Side-chain substitutions in a nanobody directed at a Methanoculleus protein

The target was a DUF4129 domain-containing protein from Methanoculleus, possibly a single domain of the full protein, and the binder was a nanobody (VHH).

Target sequence: MEEREIPPVEIGDLPPREAATLLFRALRARLGIPETKTPRNCARIAPDHAAFFERYELIRYAGEVPTEEELQWMKKEARGDEHAA

Starting nanobody: QVQLQESGGGLVQAGGSLRLSCAASGGTSSIEAMGWFRQAPGKEREFVAASFMDDPTTYYADSVRGRFTISRDNAKNTVYLEMNSLKPEDTAVYYCAAILKDDESMSDYGGYAFWGQGTQVTVSS

Co-folded model of the target and the binder:
């Protein structure tokens, strides 16, 4: 799957679930996955990112709130940044 | 526009059972998932259970797993919440909610954009 250049995601002071949605959209776009695909479809299309899409599914459909730590790893995965500790 | 109507609430003794129903109407082919939330006085509304309409996948909050079962009847556009082994802490207004296909908006309750008016469940000790 070919990676695409995208603008940086700004999540600032967004409520946690809105932040997660922007990161989901950013990762989907970076991977070139059509906007019509559900998080479940995305996990099947891009299994190297399945944990991201499976976590987002719980946030969207099962009422879960991402923790601050989860938002940070989701942000790194959406950007592809591997230098954060 | 999707409309949701809950029914089946009431008063029940601890250890008892109750079955809630939620009928959807108006544009029901656009529904991706339906779920149940509940809100006790002075508490935030919390997730209870959800079912996808086109997939057998279900989700449950940990506090109800093993006691509550969500099911659906797609011919009637209805989901059910079977509540067993009820406890006083299950006392709440129970809300039905829906997520539409192609709607990525988010709230404090996930992607649920459409809500019923709620049905009261009271569990006496």
């Amino acid at each position: 799957m070919e990676e695409r250049e995208i603008p940086p995601v700004e999540i600032g002071d967004l409520p946690p679930r809105e932040a997660a949605t922007l990161l989901f959209r950013a990762l989907r776009a970076r991977l070139g996955i059509p906007e019509t695909k559900t998080p479940r479809n995305c996990a099947r299309i891009a299994p190297d990112h399945a944990a991201f899409f499976e976590r987002y599914e719980l946030i969207r459909y099962a009422g879960e709130v991402p923790t601050e730590e989860e938002l940070q790893w989701m942000k790194k995965e959406a950007r592809g940044d591997e230098h954060a500790a | 526009q999707v409309q949701l109507q809950e029914s089946g609430g009431g008063l029940v003794q601890a250890g008892g059972s109750l079955r809630l129903s939620c009928a959807a109407s108006g544009g029901t082919s656009s529904i991706e998932a339906m779920g149940w939330f509940r809100q006790a006085p002075g508490k935030e509304r919390e997730f209870v259970a959800a079912s996808f309409m086109d997939d057998p996948t279900t989700y449950y909050a940990d506090s109800v797993r093993g006691r509550f079962t969500i099911s659906r009847d797609n011919a009637k556009n209805t989901v059910y919440l079977e509540m067993n082994s009820l406890k006083p802490e299950d006392t709440a207004v129970y809300y039905c909610a829906a997520i539409l296909k192609d709607d990525e908006s988010m709230s404090d309750y996930g992607g649920y954009a459409f809500w019923g008016q709620g049905t009261q469940v009271t569990v006496s000790s």

The site was largely helical and rich in charge. It comprised the target's Arg17 to Arg28 region, Arg40 and its neighbors, and the stretch from Tyr56 to Gly63. Both chains are numbered sequentially, without an antibody numbering scheme. All structures and binding effects described here, however plausible, were computed rather than measured. Each round altered the best design so far, called the parent.

The first round introduced E104L in the binder's CDR3, where Glu104 lay against the target's Arg25 and formed salt bridges with Arg25 and Arg28. The variant was predicted to bind about as tightly as the parent, which was retained. Leucine packed on the target's Phe24 and Arg25, so nonpolar contact may have compensated for the lost charge pairing.

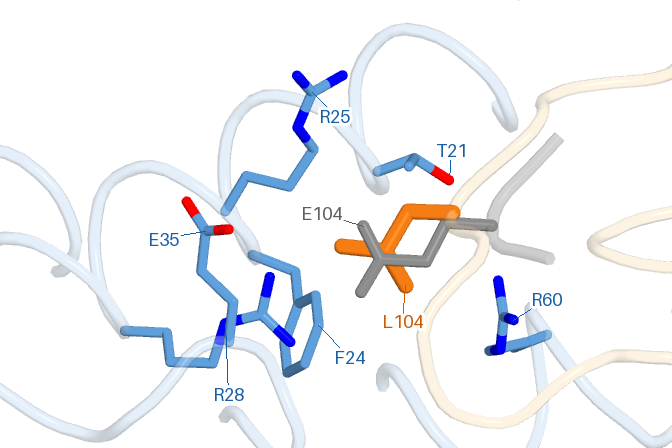
E104L near the target's Phe24, Arg25 and Arg28, with the old side chain gray, the new one orange and target residues blue. In every panel, a dashed line is a polar contact in that particular model; a bond that most other predictions lack is treated as absent in the text.

M106Q replaced a CDR3 methionine that rested on the target's Glu18 and Thr21. Its predicted binding fell below the parent's. The complex could not be modelled with confidence, leaving no reliable contacts to explain the decline.

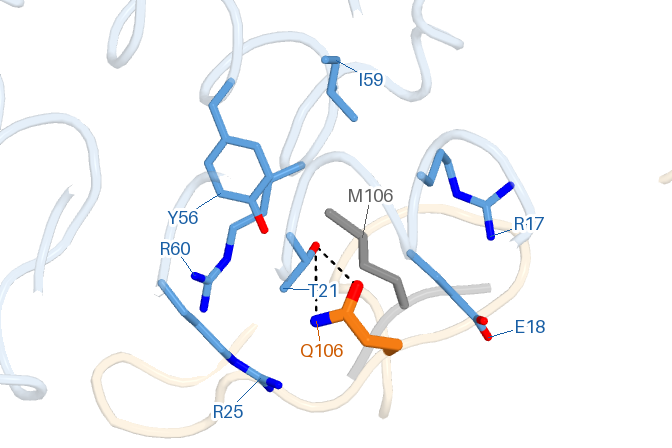
M106Q with the target's Arg17, Glu18, Thr21 and Arg25.

S29F changed a CDR1 serine that had no consistent contact with the target. It greatly improved predicted binding and became the parent. Phenylalanine made no consistent contact either. Elsewhere, the binder's Asp108 settled against the target's Pro15 and near the like-charged Glu18, while the binder's Asp103 lost a backbone hydrogen bond to Arg60. These changes did not explain the gain, which may have arisen indirectly through loop conformation.

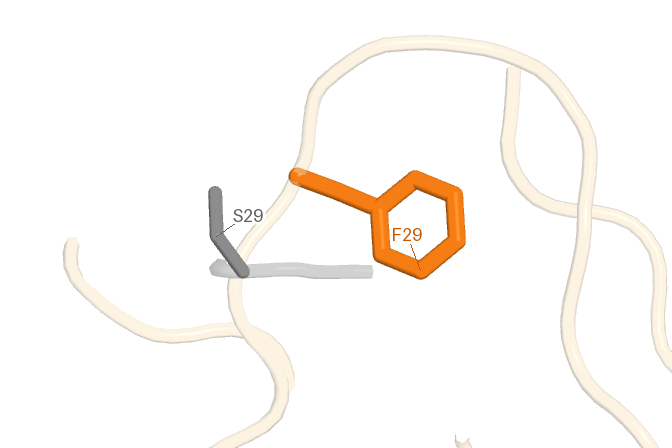
S29F, with the old binder superposed on the new pose and no target residue close enough to draw.

S107T altered a CDR3 serine that only grazed the target's Glu18. The modelled interaction lost strength against the parent. Threonine brushed Arg17 instead, and the Asp103 bond returned, but the binder lost Asp108's packing on Pro15 and a salt bridge from its Glu32 to the target's Arg60. A larger side chain may have unsettled the loop.

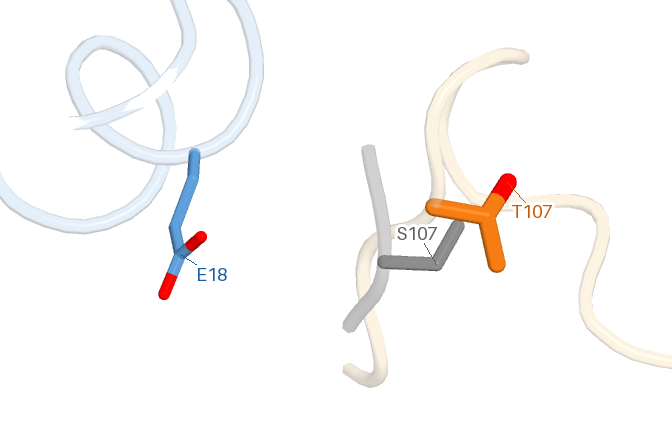
S107T beside the target's Glu18.

I99Q replaced the CDR3 isoleucine lying against the target's Arg60 and Tyr61. The predicted outcome was much worse. Glutamine kept contact with Tyr61 and hydrogen-bonded to the backbone and side chain of Arg60, while the binder's Glu104 lost a backbone hydrogen bond to Arg25. The new bonds apparently could not replace nonpolar packing, perhaps because burying an amide costs it its bonds to water.

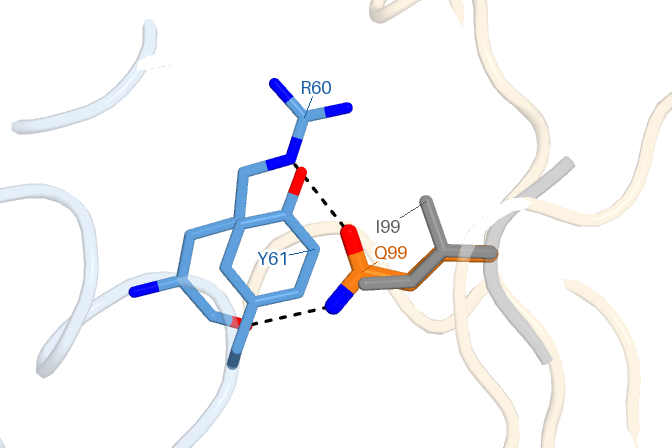
I99Q with the target's Arg60 and Tyr61.

S107R returned to the serine at the edge of the target's Glu18. It rendered the binder less potent in the prediction. Arginine found no lasting partner, and Asp108 moved away from Pro15 and Glu18. Both replacements of Ser107 thus cost the Pro15 contact, suggesting that serine helped to position its neighbor.

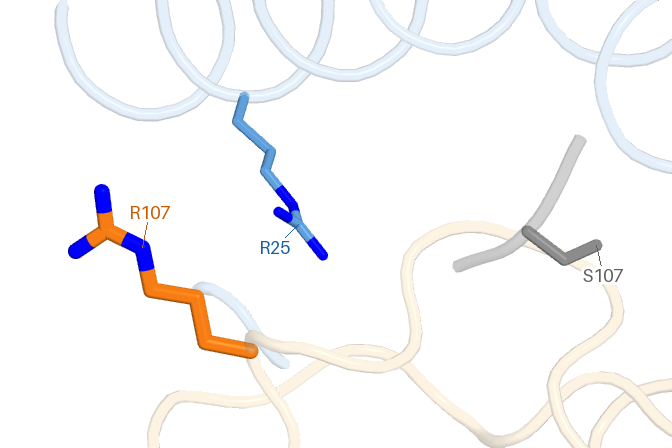
S107R near the target's Arg25, with the old binder superposed on the new pose.

F52L changed a CDR2 phenylalanine packed against the target's Arg40 and Tyr61. The resulting complex was predicted to be tighter, and the substitution was carried forward. Leucine retained only the Tyr61 contact. The contacts alone did not account for the gain, although a smaller nonpolar side chain may have fitted more easily.

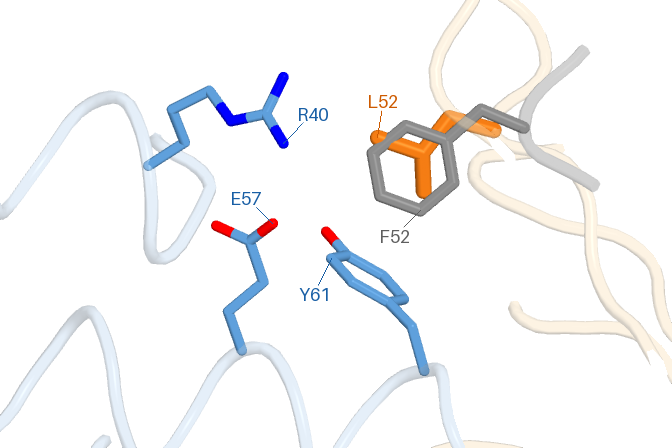
F52L with the target's Arg40, Glu57 and Tyr61.

L52R then replaced that leucine, which rested on the target's Tyr61. Computed binding placed it below the parent. Arginine kept the Tyr61 contact and formed a salt bridge with the target's Glu57, but also approached Arg40, whose repulsion probably outweighed the new attraction.

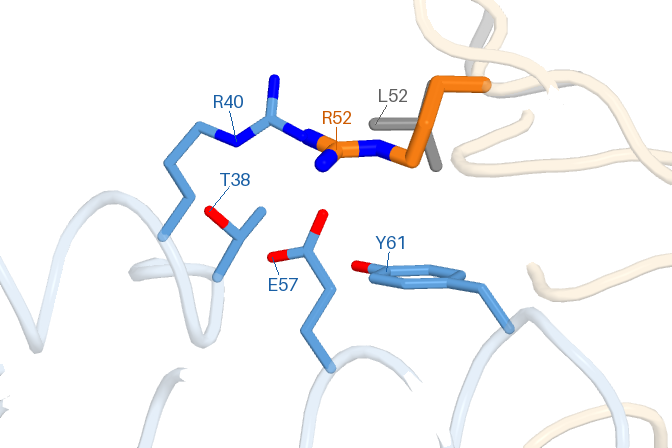
L52R among the target's Thr38, Arg40, Glu57 and Tyr61.

M106D substituted the methionine that now lay across the target's Glu18, Thr21 and Leu22. It tended to worsen predicted binding. Aspartate paired with the target's Arg25 but gave up the packing and sat near the negatively charged Glu18. As with glutamine, a polar group seemed a poor replacement for methionine.

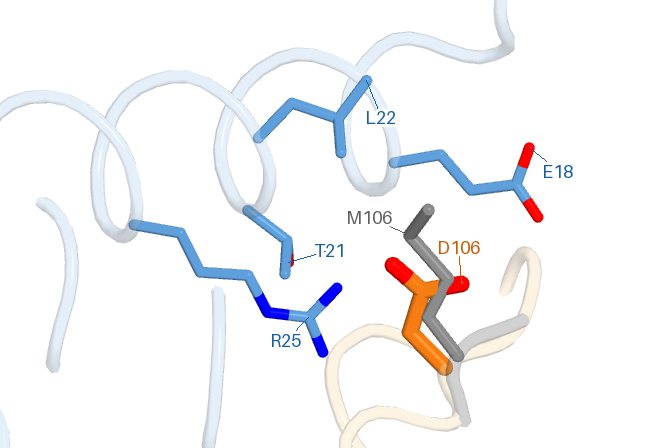
M106D with the target's Glu18, Thr21, Leu22 and Arg25.

I99T revisited the isoleucine contacting the target's Arg60 and Tyr61. The interaction was predicted to weaken. Threonine reached only Tyr61, and the binder's Glu104 no longer packed on Arg25. Taken with I99Q, this suggested a need for both bulk and nonpolar character.

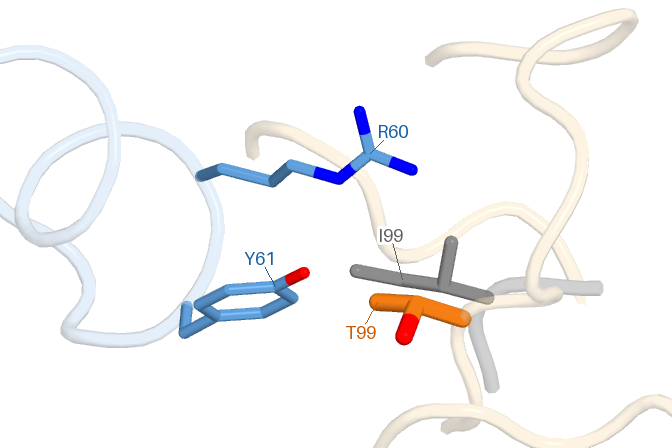
I99T with the target's Arg60 and Tyr61.

T57I altered a CDR2 threonine that both packed on and hydrogen-bonded to the target's Arg40. In a word, the prediction was neutral, and the parent stood. Isoleucine preserved the packing without the hydrogen bond, and the binder's Asp55 lost its salt bridge to Arg40. These polar contacts apparently offered little net benefit.

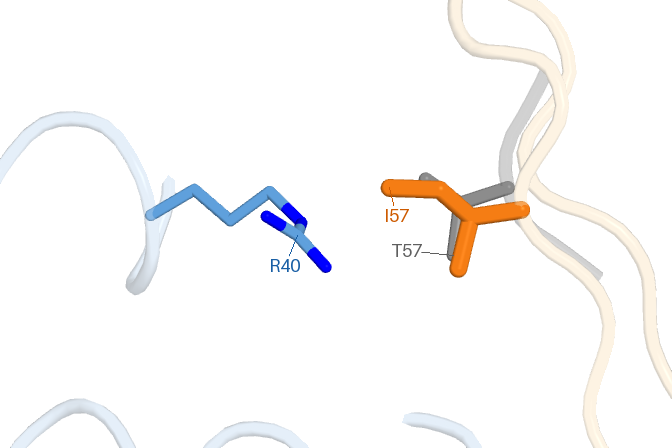
T57I beside the target's Arg40.

T57Y placed an aromatic ring at the same Arg40-facing position. It left the binder about equally potent in the model and was not adopted. Tyrosine also packed on Arg40, while the Asp55 salt bridge and a backbone hydrogen bond between the binder's Gly111 and the target's Arg60 disappeared. The position seemed to tolerate varied shapes.

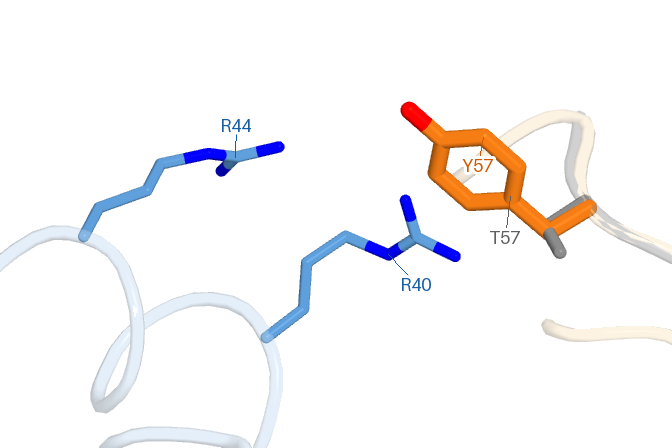
T57Y with the target's Arg40 and Arg44.

G110D added a side chain to a CDR3 glycine that lightly touched the target's Arg17, Thr21, Ile59 and Arg60. The variant was predicted to bind less tightly. Aspartate lay near the target's Glu18, and the binder shifted, its Asp102 pairing with Arg25 and Arg28 as its Glu104 lost hold of Arg25. Crowding, perhaps compounded by charge repulsion, was a likely cause.

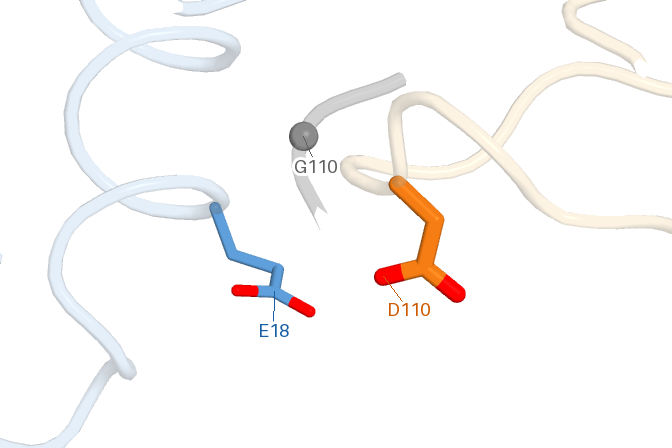
G110D near the target's Glu18, with the old binder superposed on the new pose.

A113R changed a CDR3 alanine with no persistent target contact. Its predicted binding exceeded the parent's, and it became the new parent. Arginine likewise stayed clear of the target, so the effect was presumably indirect. The binder's Leu52 gained packing on Arg40, Met106 reached Arg17, and Asp55 switched from Arg40 to the target's Arg44. Meanwhile Thr57 lost its hydrogen bond to Arg40, and the framework's Phe47 left the target's Gly63.

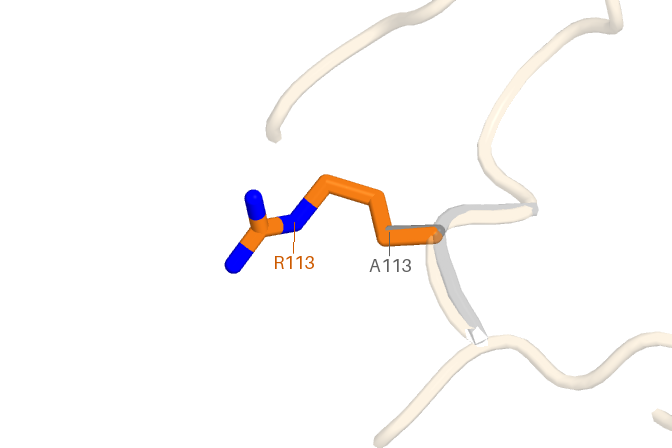
A113R, with the old binder superposed on the new pose and no target residue close enough to draw.

L52F restored phenylalanine where leucine now touched the target's Arg40 and Tyr61. It greatly worsened predicted binding. The ring added contact with Glu57, and the earlier contacts of Phe47, Asp55 and Thr57 returned. More contacts therefore did not imply a better fit, and both comparisons of these residues favored the smaller leucine.

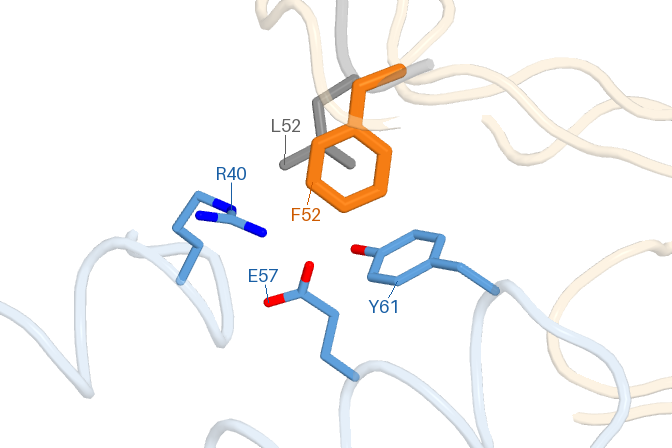
L52F with the target's Arg40, Glu57 and Tyr61.

Y59N replaced a CDR2 tyrosine that hydrogen-bonded to the target's Glu57 and packed on Glu57, Leu58 and Tyr61. The modelled interaction lost a great deal of strength. Asparagine kept the hydrogen bond but none of the packing. The binder shifted, separating its Glu32, Leu52 and Asp55 from the target's Thr38, Arg40 and Arg44, respectively. The ring was probably what anchored this region.

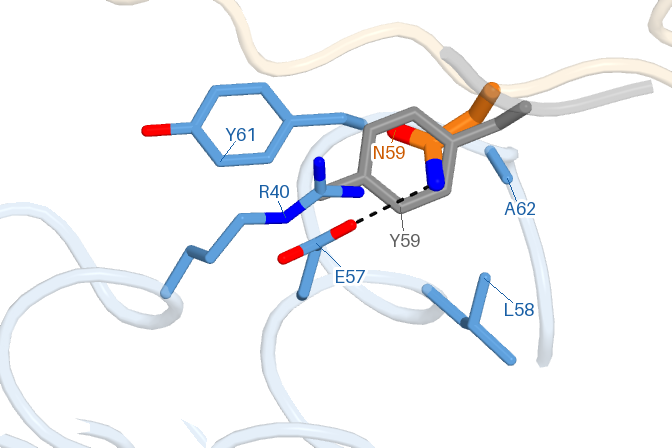
Y59N with the target's Glu57, Leu58, Tyr61 and Ala62.

M106L exchanged the methionine, which in this parent contacted the target's Arg17, Tyr56 and Arg60. The predicted result was worse. Leucine lay on Glu18, Thr21 and Leu22, as methionine had earlier, and the CDR2 contacts reverted to their arrangement before A113R. Since glutamine and aspartate had also fared worse, methionine's flexible reach may have mattered alongside its nonpolar character.

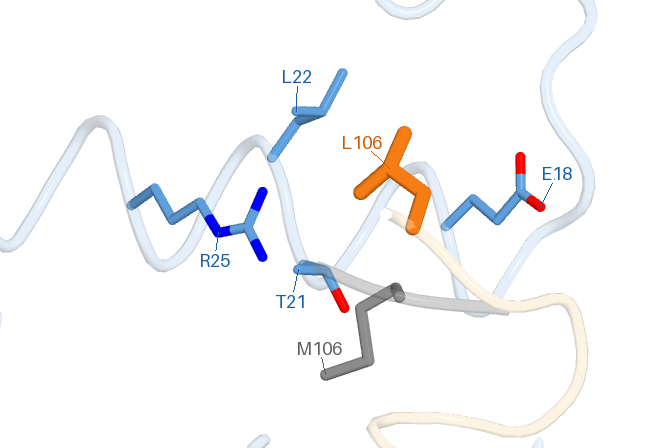
M106L with the target's Glu18, Thr21, Leu22 and Arg25, the old binder superposed on the new pose.

G110A added a methyl group to the glycine skimming the target's Arg17, Ile59, Arg60 and Gly63. It made the binder far less potent in the prediction. Alanine grazed only Arg17 and Arg60, and the binder again shifted, gaining some contacts but losing Leu52's packing on Arg40 and the Asp55–Arg44 and Glu104–Arg25 salt bridges. Because even an uncharged side chain was disruptive, the loop probably depended on glycine's small size or backbone freedom.

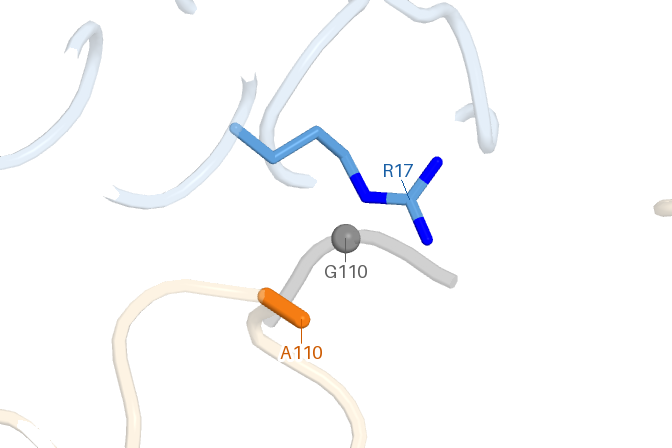
G110A near the target's Arg17, with the old binder superposed on the new pose.

The best design overall was S29F/F52L/A113R, which had a confidently modelled interface and was predicted to bind far better than the starting nanobody.

Final sequence: QVQLQESGGGLVQAGGSLRLSCAASGGTFSIEAMGWFRQAPGKEREFVAASLMDDPTTYYADSVRGRFTISRDNAKNTVYLEMNSLKPEDTAVYYCAAILKDDESMSDYGGYRFWGQGTQVTVSS

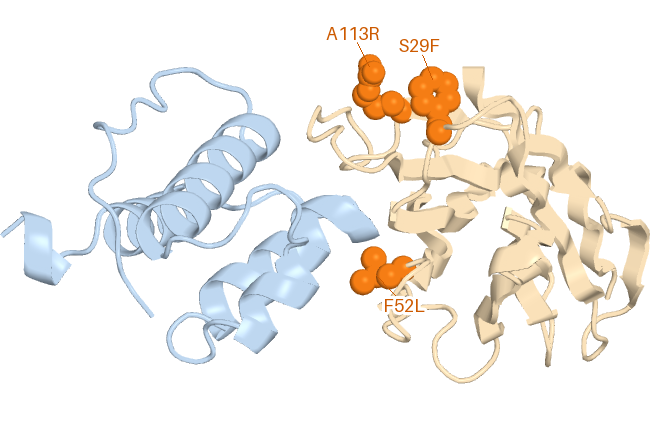
The final complex, with the target pale blue, the binder pale orange and side chains differing from the start shown as orange spheres.

Despite the site's many charges, the predictions favored well-fitted packing around the target's Glu57, Arg60 and Tyr61. On the binder, this meant a bulky nonpolar residue at position 99, an aromatic ring at 59 and a medium-sized aliphatic residue at 52, with flexible methionine at 106. Glu32 and Tyr112 also bonded to Tyr61, and Gly111 to the Arg60 backbone, but were never varied. Small residues were preferred in the CDR3 loop, namely serine at 107 and glycine at 110, whereas positions 57 and 104 tolerated the replacements tried. Phe29 and Arg113 were favored without steady target contact, for reasons that remained uncertain. The predictions argued against trading packing for hydrogen bonds or salt bridges, placing acidic side chains near the target's Glu18, putting arginine or phenylalanine at 52, and adding a side chain at 110.